The target is a TIR domain-containing protein from SAR202 cluster bacterium JH545, possibly just one domain of it.

Target sequence: MAKAGVRLFVSFEYDQDLQNARNFVTQARGRGYARPILDNSLNEERRSQDSAWMKKARHLIRGSDIVVIILGPDTHNAPGVAKEIQVAVELNKKIIQIRPQGSTYSGHPNLKSQVLVWRWKNLDPVLQPIPTTRQHR

Starting binder sequence: MSEREEDEEEFRETLRLYREYVKRNGAEDEIVKIERINGNPYIYPLPREEGKSVLEEIEEALR

Predicted starting complex, target first:
């Protein structure tokens, strides 16, 4: 079931989860999600310290409908992910956390939102805009 | 349906949907490799001489 027009921002720990995040974006494009957003221009250490990167991330998150966290072995310790979560919470964005099939990764410590196993039958029902999203067709 | 059967169905559906996407966007000639990792198709670019078109890779994976 395609989700035309739903815009996703993908947050991930750069050093460990880039390939998973890229593959998530590839699959999401095939499923009809509009322009999933992934910014991988800086490594994890420098992302949280770069004001231009943070300004760009805030702009992109503001333009998204849903923020998706790709969980991996070091997500809880990723300063870039923590900053993106902070921004998403400040902007009242819906946040979905996913983990790869076969993994047992816990959700990010700063979030209480549901952690889903990465299967599209699990994801498609919850990847919907929050109720306060304005509808202008 | 068992977990294995659900994973196989997810794999095939993901590739069918991606096939439609590449056709719609004129991207069927991109050179890629498709690998199955943890039940998911990983689709990533390869140099021209190392891979096949994304359409050929998808058709082979769906056989």
């Amino acid at each position: 079931m395609a989700k035309a027009g739903v815009r996703l921002f993908v947050s991930f720990e750069y050093d460990q989860d880039l390939q998973n995040a890229r593959n998530f974006v590839t699959q999401a494009r095939g499923r009809g999600y509009a322009r999933p957003i992934l910014d991988n221009s800086l490594n994890e250490e420098r992302r949280s310290q770069d004001s231009a990167w943070m300004k760009k991330a805030r702009h992109l998150i503001r333009g998204s409908d849903i923020v998706v966290i790709i969980l991996g072995p070091d997500t809880h310790n990723a300063p870039g992910v923590a900053k993106e979560i902070q921004v998403a919470v400040e902007l009242n964005k819906k946040i979905i956390q996913i983990r790869p099939q076969g993994s047992t990764y816990s959700g990010h410590p700063n979030l209480k939102s549901q952690v889903l196993v990465w299967r599209w039958k699990n994801l498609d029902p919850v990847l919907q805009p929050i109720p306060t999203t304005r509808q202008h067709r | 349906m068992s977990e294995r059967e659900e994973d196989e169905e997810e794999f095939r559906e993901t590739l069918r949907l991606y096939r439609e996407y590449v056709k719609r966007n004129g991207a069927e000639d991109e050179i890629v490799k498709i690998e199955r990792i943890n039940g998911n198709p990983y689709i990533y670019p390869l140099p021209r001489e190392e891979g096949k078109s994304v359409l050929e890779e998808i058709e082979e994976a769906l056989r």

All structures and outcomes here are computed predictions, with no experiment behind them.

The first design is D7Y, in the binder's first helix, where Asp7 forms a salt bridge with the target's Arg119. Following D7Y, the target is predicted to be bound less well than by the parent (the best design so far, here the starting one). Tyr7 lies against Arg119 and Gln101, but a neutral ring probably cannot make up for the lost charge pair.

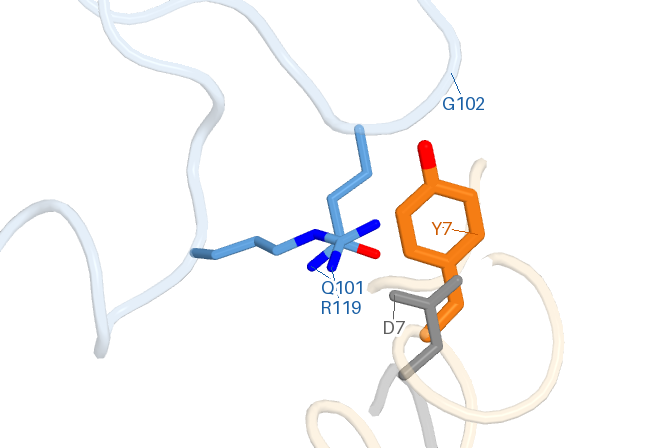
D7Y near the target's Gln101, Gly102 and Arg119, with the old side chain gray, the new one orange and target residues blue. In every panel, a dashed line is a polar contact in that particular model; the discussion ignores those that don't recur across predictions.

R24E reverses a charge farther along that helix, where Arg24 has no lasting contact with the target. Against the target, R24E makes for an essentially unchanged binder in the prediction. Glu24 finds no partner either, which likely explains the indifference. The parent stays.

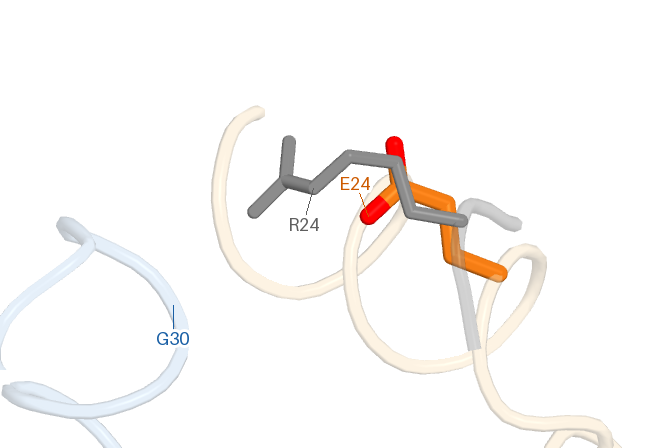
R24E with the target's Gly30.

I43H is on the binder's second strand. Ile43 hydrogen-bonds through its backbone to the target's Asn23 and rests its side chain on Thr26. The way I read the prediction, I43H is a loss for binding. The variant cannot be placed reliably on the target, so I can only infer that a flat, polar imidazole fits poorly where the branched hydrocarbon sat.

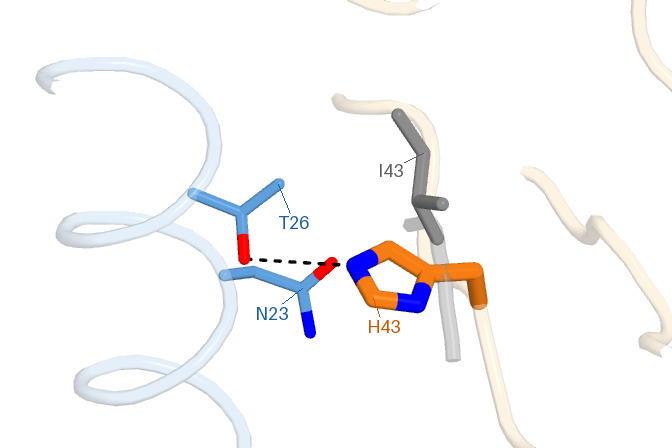
I43H with the target's Asn23 and Thr26.

L17F changes a first-helix leucine that leans on the target's Arg31. The L17F mutation leaves predicted affinity about where it was. Phe17 leans on the same arginine, whose long side chain can plausibly accommodate either hydrophobic group. The parent keeps its leucine.

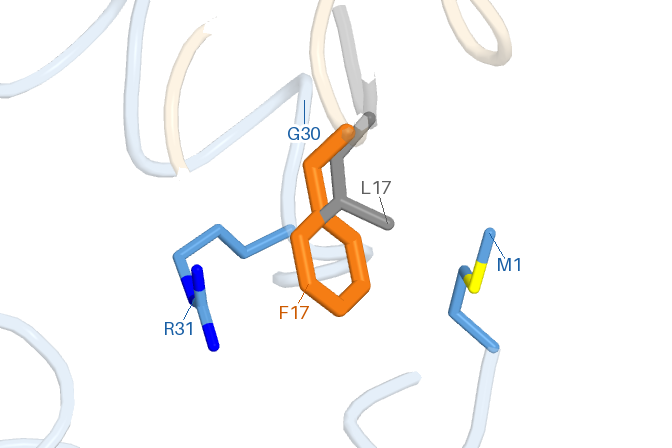
L17F with the target's Met1, Gly30 and Arg31.

E13V sits one helical turn earlier, where Glu13 only grazes the target's Arg31. As long as E13V is included, the binder is expected to outbind the parent. Val13 hardly reaches Arg31 either, but contacts appear elsewhere: the backbone of binder Gly39 hydrogen-bonds to target Gln101, and binder Asn40 settles against target Trp118. The binder may be seated a little differently, though the local contacts don't say why. This design becomes the parent.

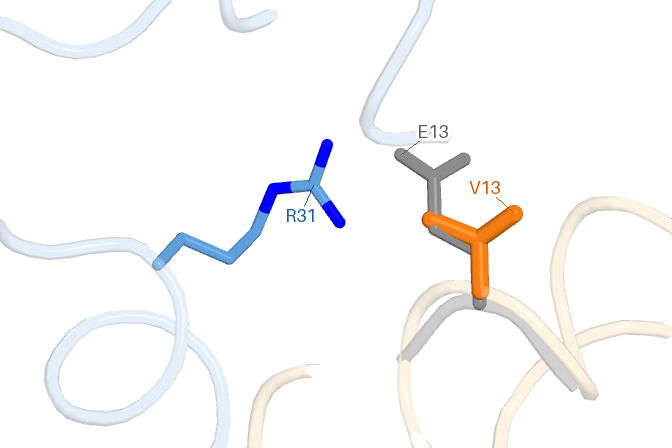
E13V with the target's Arg31.

Y21E replaces a first-helix tyrosine that lies over the target's Arg29 and Gly30. Following Y21E, the target is predicted to be bound far worse than by the parent. No dependable binding mode emerges. An acid near an arginine sounds attractive, but glycine leaves the target's helix backbone exposed, and a broad ring probably covers that surface much better than a carboxylate that prefers water.

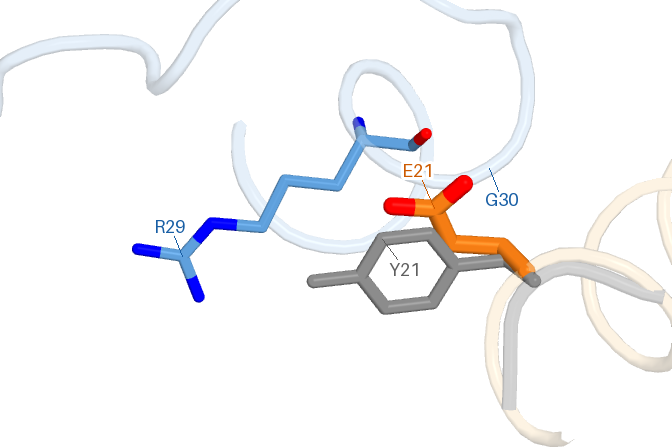
Y21E laid onto the earlier design's pose, with the target's Arg29 and Gly30.

T14I is in the middle of the first helix, where Thr14 sits against the target's Gln27. T14I makes for a binder predicted to be about as good as the parent. Ile14 keeps Gln27 and also reaches the target's Trp120. Binder Pro41 gains a backbone hydrogen bond to target Asn23, while the Gly39 and Asn40 contacts that came with E13V disappear. Isoleucine shares threonine's beta-branched shape, and the gains and losses may simply cancel. Thr14 stays.

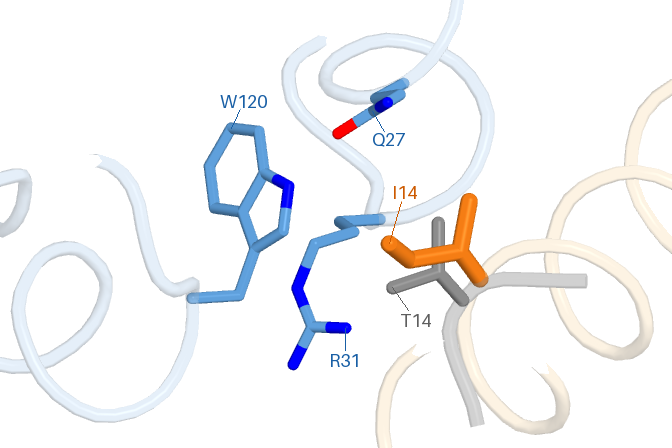
T14I with the target's Gln27, Arg31 and Trp120.

I43L swaps in an isomer of Ile43, the strand residue that touches the target's Asn23 and Thr26. As I see the modelled result, I43L is a loss for binding. Leu43 keeps the backbone hydrogen bond to Asn23 but no longer meets Thr26. Taken with the histidine variant, this suggests that shape matters beyond hydrophobicity: isoleucine branches close to the backbone, which also suits a strand.

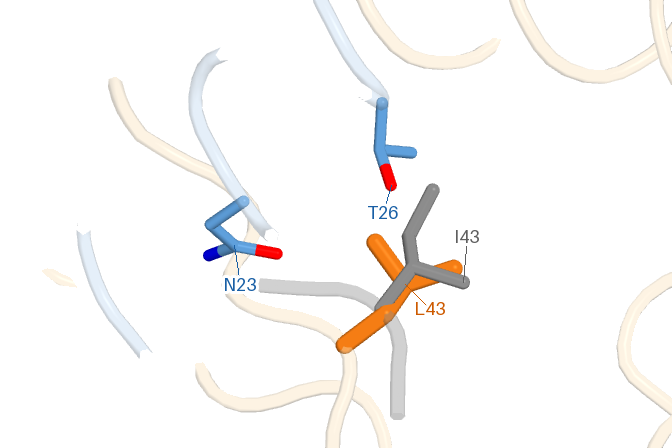
I43L with the target's Asn23 and Thr26.

N40D alters a second-strand asparagine that rests on the target's Trp118 and hydrogen-bonds to its backbone. The N40D mutation severely compromises predicted affinity, and the complex has no trustworthy arrangement. Aspartate is nearly the same size, so I suspect the charge, which is costly to shield from water and would be unwelcome near a backbone carbonyl.

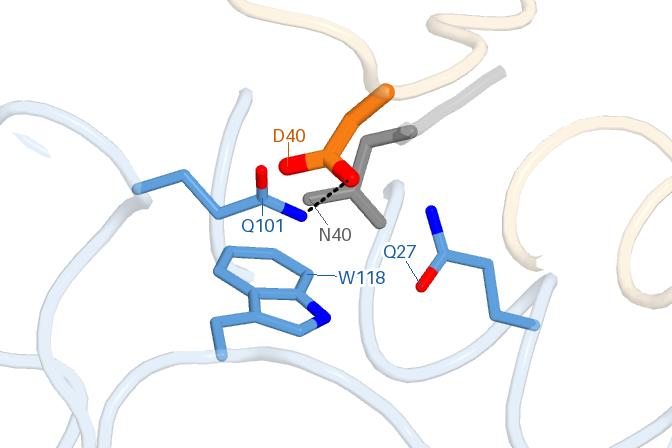
N40D with the target's Gln27, Gln101 and Trp118.

Y18T shrinks a first-helix residue whose ring presses on the target's Thr26. With Y18T included, the binder is expected to underperform the parent. Thr18 scarcely reaches Thr26. Binder Tyr21 picks up that contact, while binder Tyr42 loses its hydrogen bond to target Asn20. The large ring probably fills space that threonine leaves open.

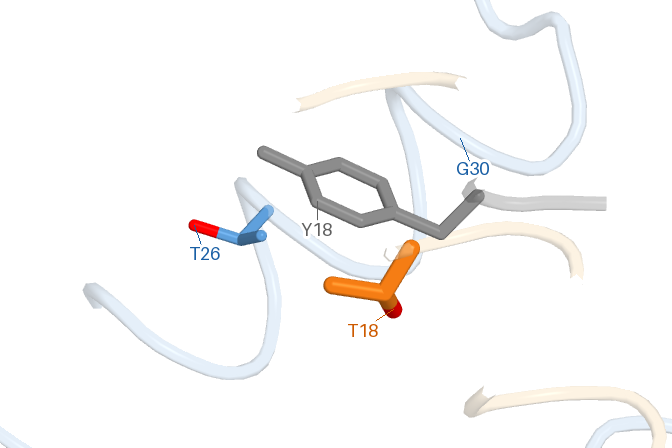
Y18T with the target's Thr26 and Gly30.

E6P falls early in the first helix, where Glu6 pairs with the target's Lys121. Following E6P, the target is predicted to be bound much more weakly than by the parent. The position of the bound variant is uncertain. Proline removes the charge and also lacks the backbone NH that a helix uses for hydrogen bonding, and this design cannot separate the two effects.

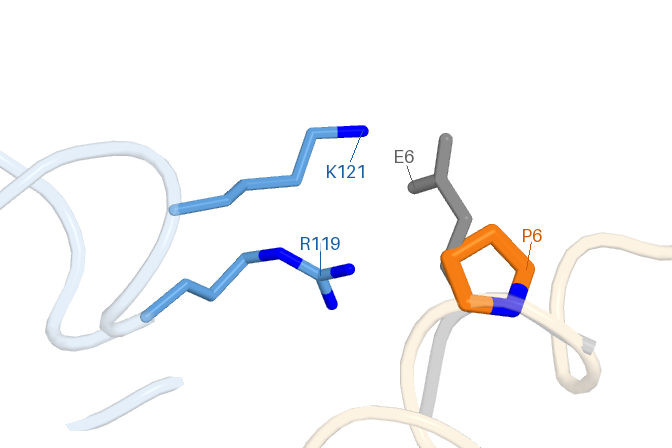
E6P with the target's Arg119 and Lys121.

Y42D targets a second-strand tyrosine that hydrogen-bonds to the target's Asn20 and nestles against Asn20, Asn23 and Trp118. Y42D makes for a far worse binder in the prediction, with no convincing docked structure. Aspartate is likely too short to span those residues, and it puts a charge where an aromatic face was.

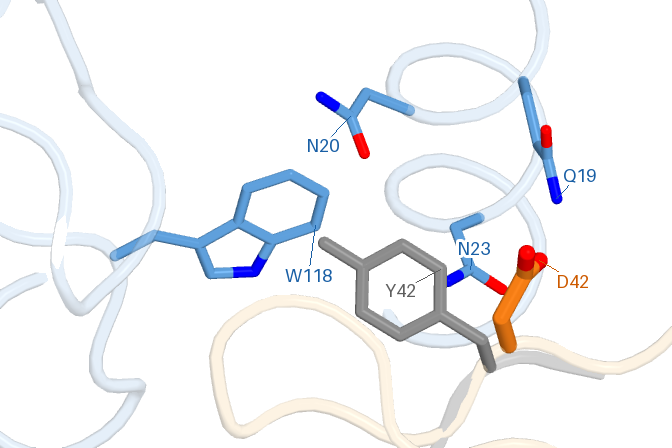
Y42D with the target's Gln19, Asn20, Asn23 and Trp118.

T14Q returns to Thr14 and its contact with the target's Gln27. By my reading, T14Q is a large predicted loss for binding. The variant finds no well-defined place on the target. Since isoleucine is tolerated, the threonine hydroxyl seems dispensable, and the trouble is more likely a long, polar side chain in a spot suited to compact, branched ones.

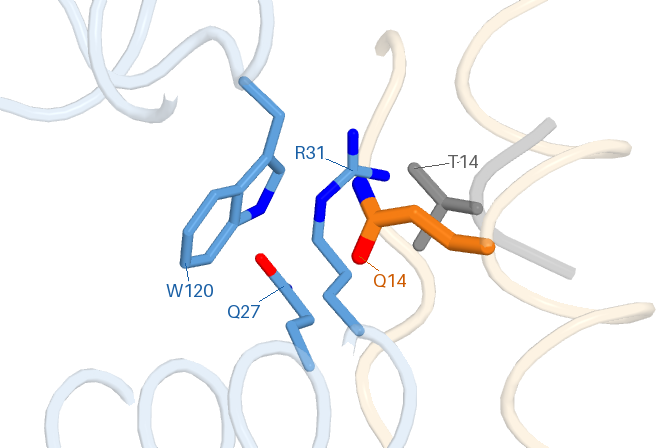
T14Q with the target's Gln27, Arg31 and Trp120.

D7T is another change to Asp7, the salt-bridge partner of the target's Arg119. The D7T mutation lowers predicted affinity. Thr7 only brushes Gln101 and Arg119. Binder Glu3 also loses a salt bridge to Arg119, and the binder's Asn38 and Gly39 let go of Gln101. New hydrogen bonds from binder Glu10 to the target's Lys121 backbone and from Pro41 to Asn23 apparently don't compensate. With both a large and a small neutral replacement faring worse, the charge looks important.

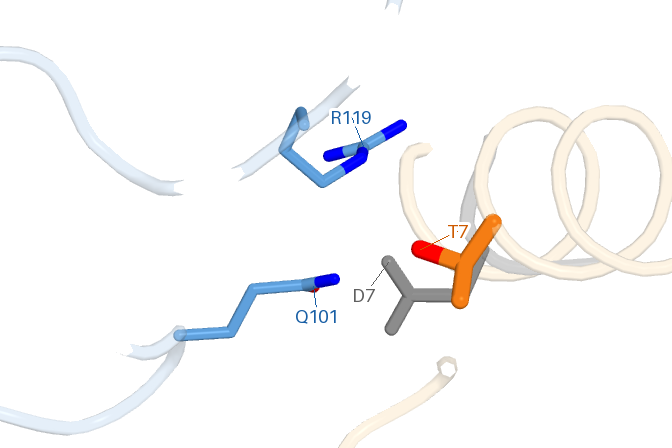
D7T with the target's Gln101 and Arg119.

N40S shortens Asn40, which contacts the target's Trp118 and its backbone. As long as N40S is included, the binder is expected to track the parent closely. Ser40 hydrogen-bonds to the target's Gln27 instead. Binder Pro41 gains the bond to Asn23 and Tyr42 touches target Gln19, while the links from Glu3 to Arg119 and from Gly39 to Gln101 drop out. A small neutral polar residue can apparently find another partner here, which supports blaming the charge in N40D. The parent keeps Asn40.

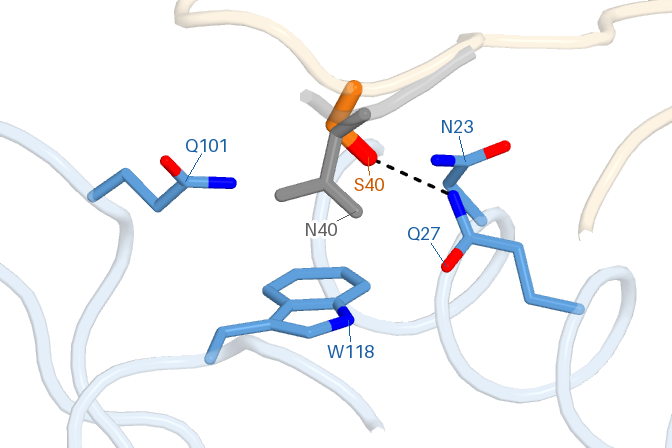
N40S with the target's Asn23, Gln27, Gln101 and Trp118.

E3V is near the binder's N-terminus, where Glu3 forms a salt bridge with the target's Arg119. Following E3V, predicted binding is weaker than the parent's. Val3 makes no persistent contact, and the binder's Gly39 and Asn40 lose their hold on Gln101 and Trp118, although Pro41 gains the bond to Asn23. The likely cost is one less acid beside this basic patch.

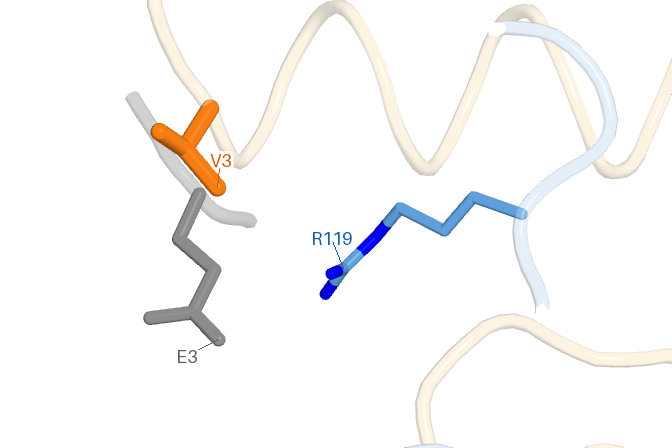
E3V with the target's Arg119.

L17F comes up again, now on the parent carrying Val13, with Leu17 still against the target's Arg31. This time L17F makes for a better binder in the prediction. Phe17 contacts that same arginine, and an aromatic face can pair well with a guanidinium group. Val13, one turn away, may change how the ring sits, but the contacts don't explain why the earlier attempt was neutral. This design becomes the parent.

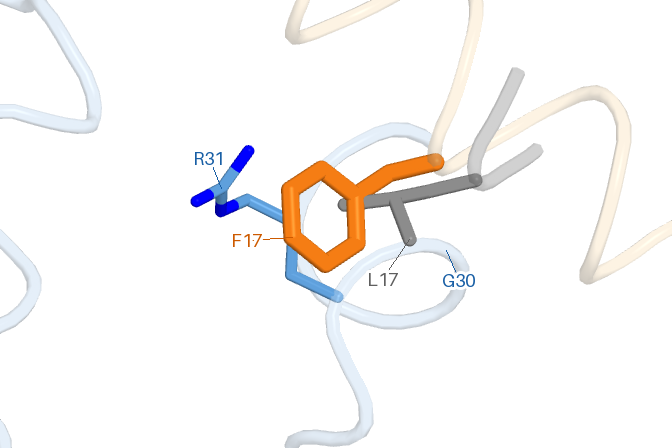
L17F with the target's Gly30 and Arg31.

Y44H changes a second-strand tyrosine that both touches and hydrogen-bonds to the target's Gln19. The way I see it, Y44H is a predicted gain for binding, and it is carried forward. His44 stays against Gln19 without the hydrogen bond, so that bond seems unnecessary. The smaller ring may fit more comfortably, but the contacts offer no clear reason.

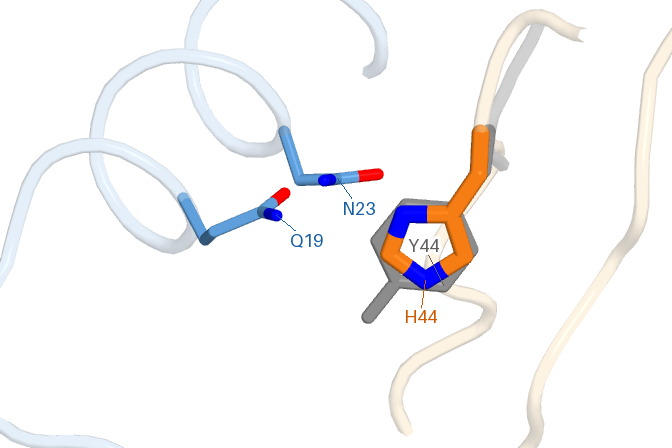
Y44H with the target's Gln19 and Asn23.

The best design overall is E13V/L17F/Y44H, which has a confidently modelled interface and is predicted to bind far better than the starting binder.

Final sequence: MSEREEDEEEFRVTLRFYREYVKRNGAEDEIVKIERINGNPYIHPLPREEGKSVLEEIEEALR

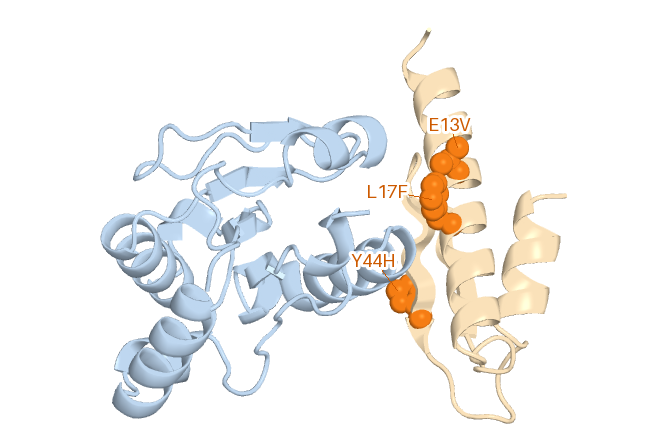
The final complex, with the target pale blue, the binder pale orange and the side chains that differ from the start as orange spheres.

For this target, the predictions favor acidic residues at binder positions 3, 6 and 7, facing the basic patch of Arg119 and Lys121. In the final model, Glu6 and Asp7 both pair with Arg119, and Glu10 lies against Arg119 and Trp120. Farther along the helix, they favor a compact, branched residue at 14 against the target's Gln27 and aromatic rings at 17, 18 and 21, covering Arg31, Thr26 and Arg29 with Gly30. Valine is preferred to glutamate at 13, and phenylalanine at 17 helps only in the design that has it. Position 24 takes either charge.

On the binder's strand, the predictions favor a small neutral polar residue at 40, tyrosine at 42 against the target's Asn20 and Asn23, isoleucine at 43 against Thr26, and histidine at 44 beside Gln19. Backbone hydrogen bonds from binder positions 39, 41 and 43 to the target's Gln101, Gln27 and Asn23 complete the interface.

The changes predicted to hurt most are acids at 21, 40 or 42, glutamine at 14 and proline at 6. It also looks best to avoid neutralizing 3 or 7, shrinking 18, or replacing Ile43, even with leucine.